A helical minibinder against a Xanthomonas RelE/ParE family toxin

A tryptophan in a loop is the most distinctive residue of this site on a type II toxin-antitoxin system RelE/ParE family toxin from Xanthomonas. A short strand precedes it, and a largely polar helical surface follows. All structures and outcomes here were computed, with each edit judged by comparing predicted interfaces, and nothing was measured.

Target sequence: MSENDSSKKPAAKVRQLIWSKAVQRELQDLPAVKRNEFLVNLQMVCQGLPPAMKHEKLQAAGKGVIELKINGSPAYRCMYVERKNGSVVVLHATSKTGQGPDRQLIATTAERLKQLGADQ

Starting binder, 72 residues: NAALRRALERQEREINQQIAIRANEHDAVVQNKDRMDGRTVRRLLAEIDRKTDALFKQLDVVQDALDALAAQ

Modelled complex:
Amino acid sequence: MSENDSSKKPAAKVRQLIWSKAVQRELQDLPAVKRNEFLVNLQMVCQGLPPAMKHEKLQAAGKGVIELKINGSPAYRCMYVERKNGSVVVLHATSKTGQGPDRQLIATTAERLKQLGADQ
Amino acid sequence: NAALRRALERQEREINQQIAIRANEHDAVVQNKDRMDGRTVRRLLAEIDRKTDALFKQLDVVQDALDALAAQ
Repeated sequence: MSENDSSKKPAAKVRQLIWSKAVQRELQDLPAVKRNEFLVNLQMVCQGLPPAMKHEKLQAAGKGVIELKINGSPAYRCMYVERKNGSVVVLHATSKTGQGPDRQLIATTAERLKQLGADQ
Repeated sequence: NAALRRALERQEREINQQIAIRANEHDAVVQNKDRMDGRTVRRLLAEIDRKTDALFKQLDVVQDALDALAAQ
């Protein structure tokens, strides 16, 4: 009996990476290098690993929302949540220009989280 | 038509995963760019980008099919 579930790190359930049509367009609008950095990190999250890139909780957008950050001029942001069923849902991906507050990206992210429902 | 919806949803998730795989390939080329000829780097990145664009187009088709089922 060489297979032994208890002798190895517990297998993380493979999570599905999900995004809406609106988020698909937002990802396509990003420069390829920036989009792909986000996608690499989202795939890590799907595998049960924390993102390697700079990230913060974005409580203003809702409970459980994580903001992936690429700083610079322009800066880029990608917000996601992990659902109870294990899926990783991308809520919003955008460039950030100017020095103003994050009100618009927070509002968009919060609205899309609300649309996903209470079981987030 | 629950079986068709489930099949399309599986395909959507598979395409999303393939897009993430192309993202890892792209990142690997970028991480090794200083060890490669610049024309080779540009050609490899362009090839990966074309595959990614094709995957997004395939995803559009699947998402349109899911929208059509939801409208029934």

The tryptophan is target W19. The binder's first helix ran past it and on to target N36, L39, V40 and Q43, while the second faced target K21, Q24, Q28 and R35. Each mutant was made from the best design so far, the incumbent, and compared with it. Edits always refer to the binder.

The first mutant carried T52N, and predicted affinity fell sharply. Binder T52, in the second helix, had only grazed target R35, yet with asparagine there the complex could not be placed with confidence. So slight a contact does not explain the loss.

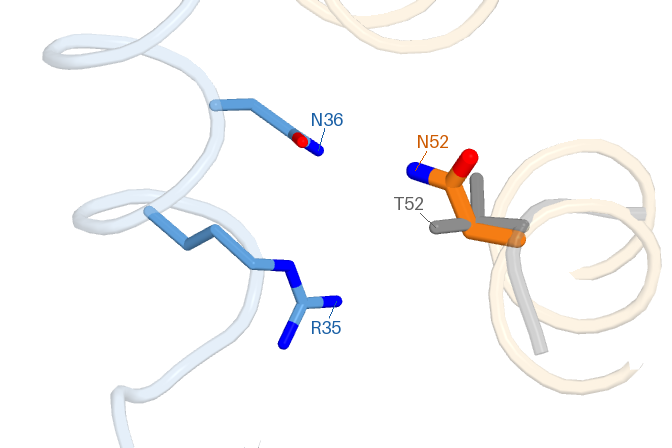
T52N near target R35 and N36, with the old side chain in gray, the new one in orange and target residues in blue. Only one of the repeated predictions is pictured each time, with dashes for its possible hydrogen bonds; the text goes by what most predictions agree on, which may be fewer bonds.

R13K with D60E also brought a large fall in predicted affinity. In the first helix, lysine still rested against target Q16 as arginine had. In the second, D60 had hydrogen-bonded to target Q24 and formed a salt bridge with R25, whereas glutamate merely brushed Q24. The same charge on a longer side chain may have been poorly positioned, though neither edit was tested alone.

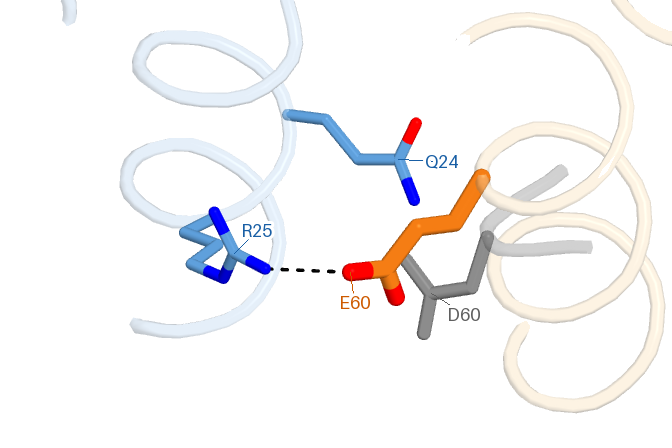
D60E beside target Q24 and R25.

With A23L, F56A and L59W, predicted affinity dropped steeply. Binder A23 had sat against target N36 and L39, and L59 against W19 and Q24. Binder F56 had packed on target Q24, Q28 and R35, its backbone hydrogen-bonding to Q24. No reliable pose emerged, perhaps because the edits removed a broad ring while crowding two other positions.

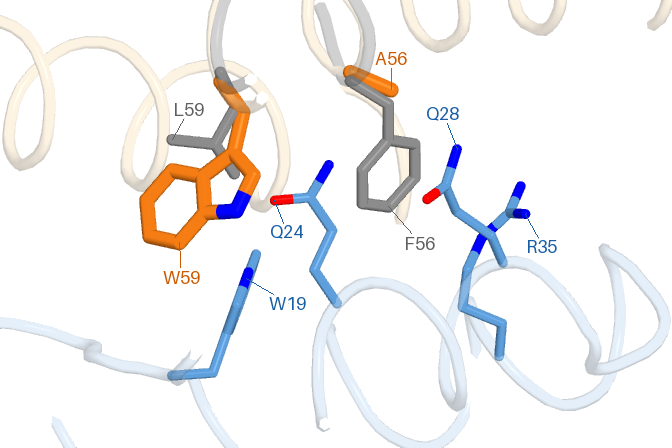
F56A and L59W, overlaid on the incumbent's pose, with target W19, Q24, Q28 and R35.

The combination of H26Q, F56T and L59N lowered predicted affinity greatly. Binder H26, in the first helix, had lain against target V33 and N36. Its ring, the F56 ring and the leucine all gave way to polar side chains, and the binding mode became uncertain. The total loss of packing surface is a plausible cause, but no single edit can be blamed.

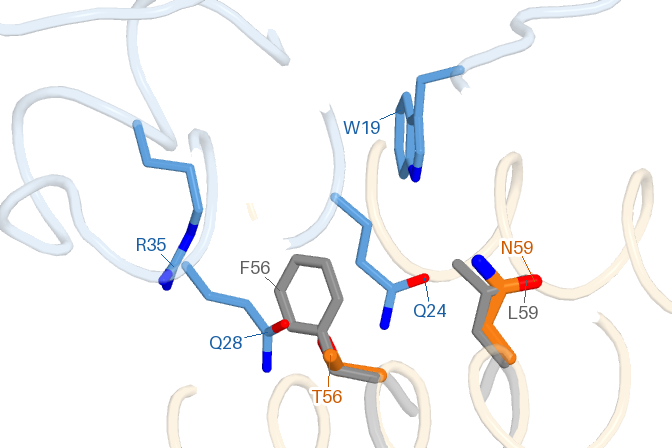
F56T and L59N, overlaid on the incumbent's pose, with target W19, Q24, Q28 and R35.

Predicted affinity fell far with A23M and Q63K. Methionine needed more room than alanine beside target N36 and L39. In the second helix, lysine put a positive charge where glutamine had touched target K21. Crowding or repulsion could account for the lack of a dependable pose.

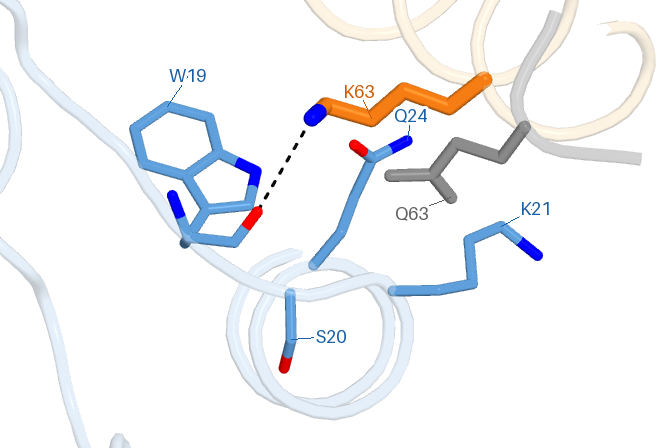
Q63K near target W19, S20, K21 and Q24.

The next mutant paired H26K with F56Y, and predicted affinity declined heavily. Lysine replaced the ring facing target V33 and N36, and tyrosine added a hydroxyl to the ring lying on Q24, Q28 and R35. No trustworthy arrangement was found, so it remained unclear whether that modest addition was itself harmful.

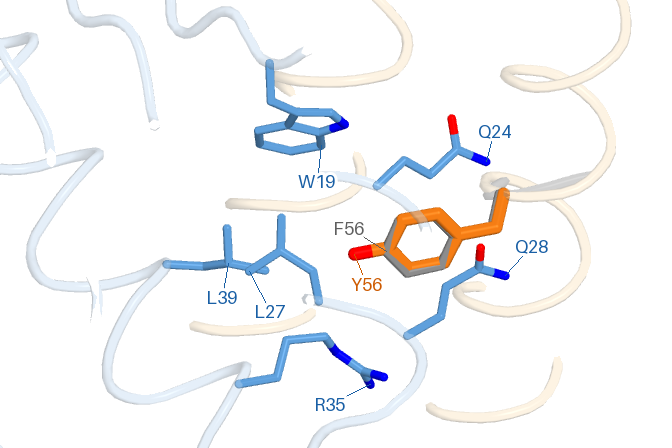
F56Y, overlaid on the incumbent's pose, among target W19, Q24, L27, Q28, R35 and L39.

N16D, A20S and D64E together produced a steep fall in predicted affinity. In the first helix, N16 had hydrogen-bonded to the backbone of target L17 and packed on W19, and A20 had touched Q43. In the second, D64 had formed a salt bridge with target K21. The new pose was unresolved, but a charged aspartate, lacking the amide's hydrogen-bond donor, may have suited the strand edge poorly.

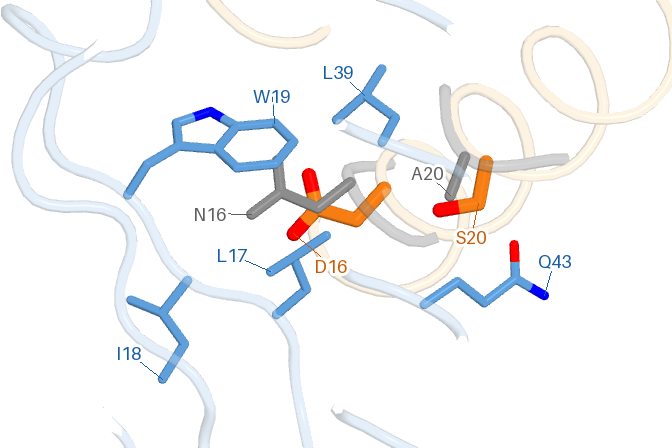
N16D and A20S with target L17, I18, W19, L39 and Q43.

For I19M with D64F, predicted affinity was again much lower. Binder I19 had packed on target W19. Methionine offered a more flexible partner, while phenylalanine removed the charge that had paired with target K21. Either could have contributed, and the complex was too uncertain to read new contacts from.

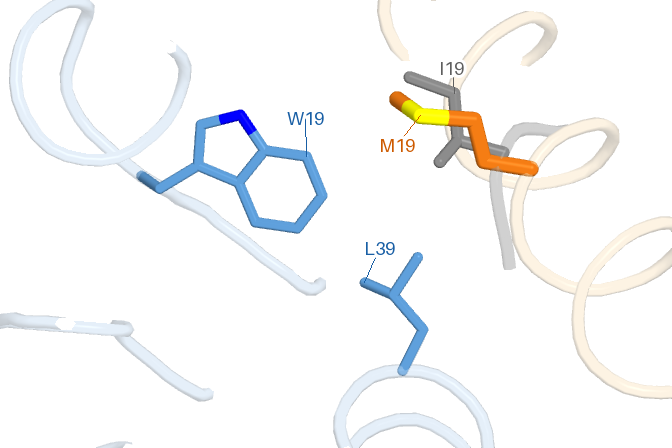
I19M beside target W19 and L39.

Combining F56R and L59F sent predicted affinity far down. Arginine brought a positive charge toward target R35, and phenylalanine put a rigid ring where leucine had met W19 and Q24. No convincing pose resulted, possibly through repulsion or poor fit.

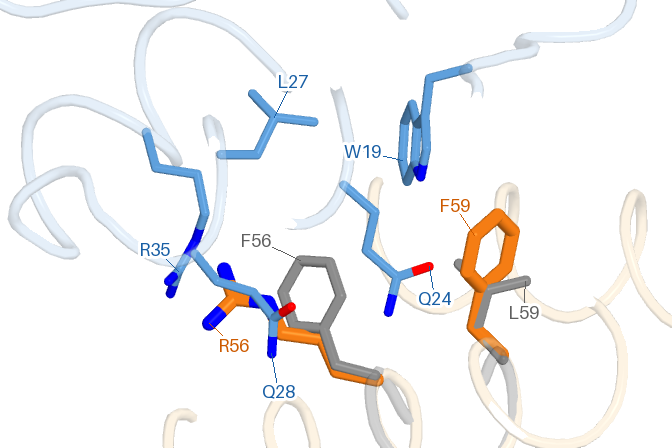
F56R and L59F, overlaid on the incumbent's pose, with target W19, Q24, L27, Q28 and R35.

A large fall in predicted affinity followed R13N and N24D, both in the first helix. The shorter N13 scarcely reached target Q16 and I18. Binder N24 had hydrogen-bonded to target Q43, but aspartate only skimmed V40 and Q43. The hydrogen bonds from binder N16 and the F56 backbone also vanished, as did L59's packing on target W19, suggesting that the whole interface had loosened.

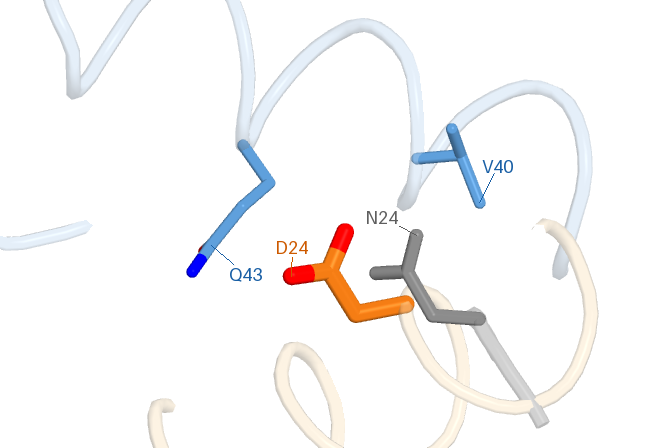
N24D near target V40 and Q43.

With E12P, predicted affinity rose, and this mutant became the incumbent. Binder E12, in the first helix, had barely met target W19, and proline made no consistent contact at all. The contacts do not explain the gain. Proline usually disturbs a helix, so a subtle change in backbone shape is one possibility.

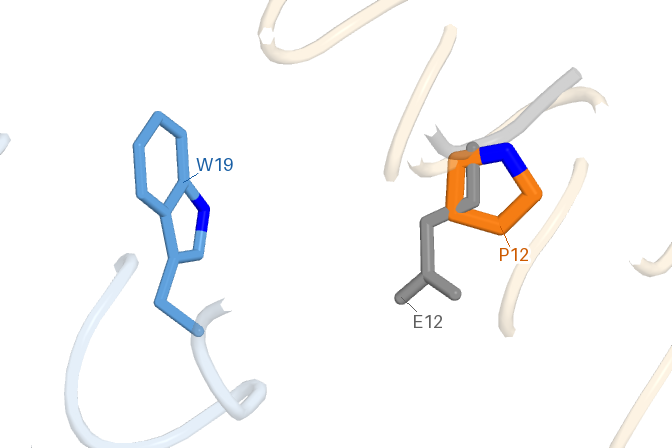
E12P near target W19.

Adding N16L and Q17S cut predicted affinity sharply. Leucine kept the packing on target W19 but gave up the hydrogen bond to the L17 backbone, and serine lost glutamine's faint contact with Q43. Elsewhere, binder I19 came off target W19, Q63 came off K21, and H26 lost a hydrogen bond that the incumbent made to N36. Leucine apparently supplied nothing to offset these losses.

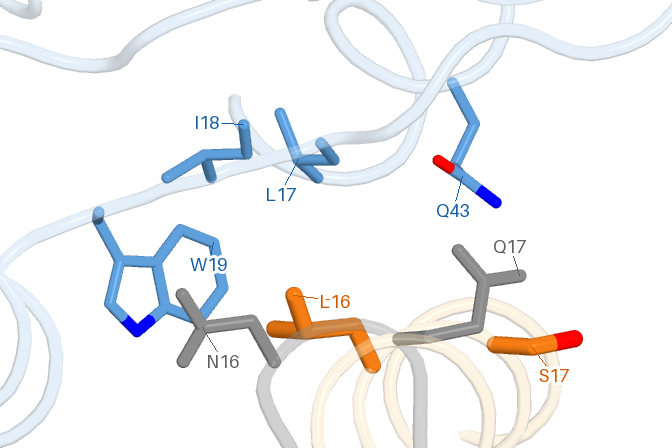
N16L and Q17S with target L17, I18, W19 and Q43.

Q63Y alone made predicted affinity fall a long way. Where glutamine had touched target K21, tyrosine packed on S20 and K21 and hydrogen-bonded to the W19 backbone. Binder R13 also gained a hydrogen bond to target Q16. However, binder N16 lost its bond to the L17 backbone, which may have left a polar amide unsatisfied at the interface.

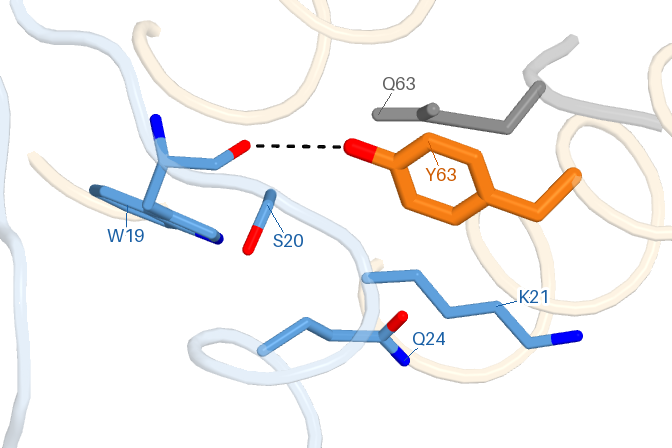
Q63Y with target W19, S20, K21 and Q24.

When N16I accompanied Q63Y, predicted affinity rose, giving a new incumbent that also retained P12. Tyrosine made the same contacts as before, and the R13 hydrogen bond reappeared. Isoleucine packed across target L17, I18 and W19. Since this mutant differed from the previous one only at position 16, N16I accounted for the recovery in the presence of Y63. A branched nonpolar side chain probably suited the strand better once the amide's hydrogen bond was gone.

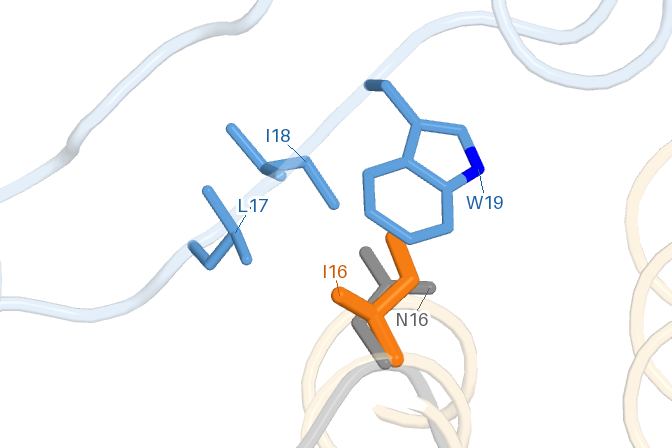
N16I beside target L17, I18 and W19.

I16L, F56L and L59S drove predicted affinity far below the incumbent's. They reshaped the side chain on target L17, I18 and W19, removed the ring from Q24, Q28 and R35, and shortened the contact with W19 and Q24. The binder had no well-defined placement, perhaps because packing was disturbed on both helices at once.

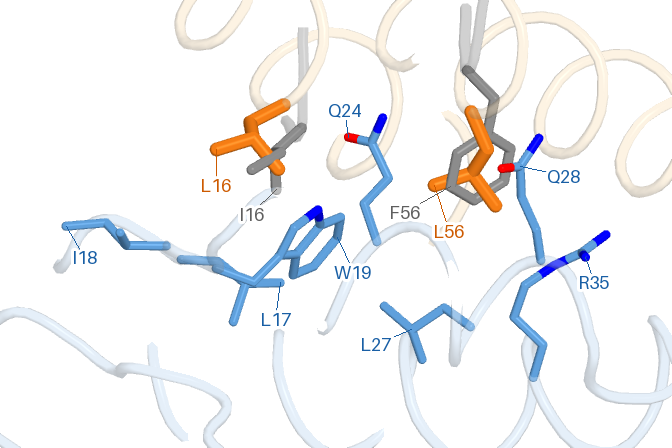
F56L and I16L with target L17, I18, W19, Q24, L27, Q28 and R35.

Predicted affinity rose with H26F, D49E and L59N, and all three were kept. Phenylalanine gave up histidine's hydrogen bond to target N36 but packed on A32 as well as V33 and N36. In the second helix, D49 had hardly touched target A32, whereas the longer glutamate packed on it, formed a salt bridge with R35 and hydrogen-bonded to N36. Binder N59 traded leucine's contact with target W19 for a hydrogen bond to Q24. The edits look complementary, though none was isolated. L59N had also appeared in a much poorer mutant, a reminder that an edit cannot be judged apart from its companions.

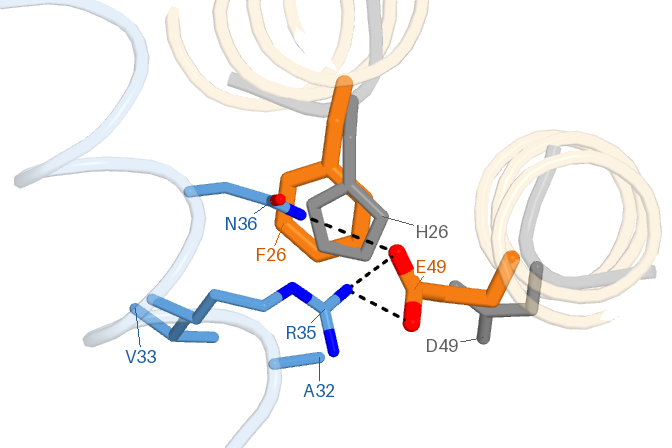
H26F and D49E with target A32, V33, R35 and N36.

That mutant was the best overall, with a confidently modelled interface and a predicted affinity far above the starting binder's. It carried E12P, N16I, H26F, D49E, L59N and Q63Y.

Final binder: NAALRRALERQPREIIQQIAIRANEFDAVVQNKDRMDGRTVRRLLAEIERKTDALFKQNDVVYDALDALAAQ

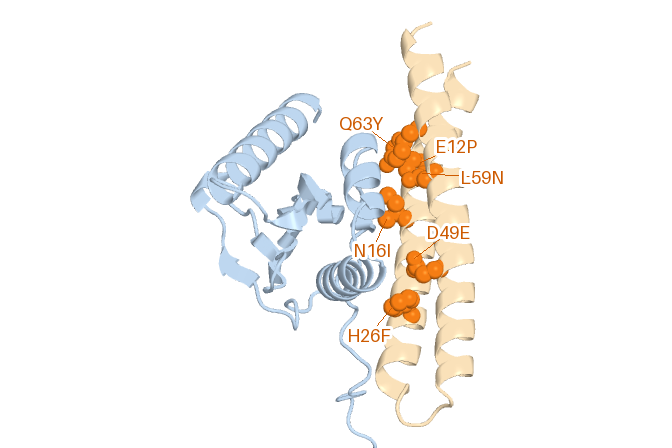
The final complex, with the target in pale blue, the binder in pale orange and side chains that differ from the start as orange spheres.

Against this target, the predictions favor nonpolar packing around W19 and the adjoining strand, supplied by binder I16 and I19, with Y63 bonding to the loop backbone. They favor aromatic rings at binder 26, against target A32, V33 and N36, and at 56, against Q24, Q28 and R35. Polar partners complete the interface: binder R13 for target Q16, N24 for Q43, N59 and D60 for Q24, E49 for R35 and N36, and D64 and D67 for K21. Proline at 12 was favored for reasons that remain unclear.

The predictions argue against T52N, and against Y63 while position 16 is still asparagine. Every mutant that replaced F56, enlarged A23, put leucine at 16, altered D64 or placed a new positive charge near target K21 or R35 also fared much worse. Those edits always came with others, so each is a caution rather than an established cause.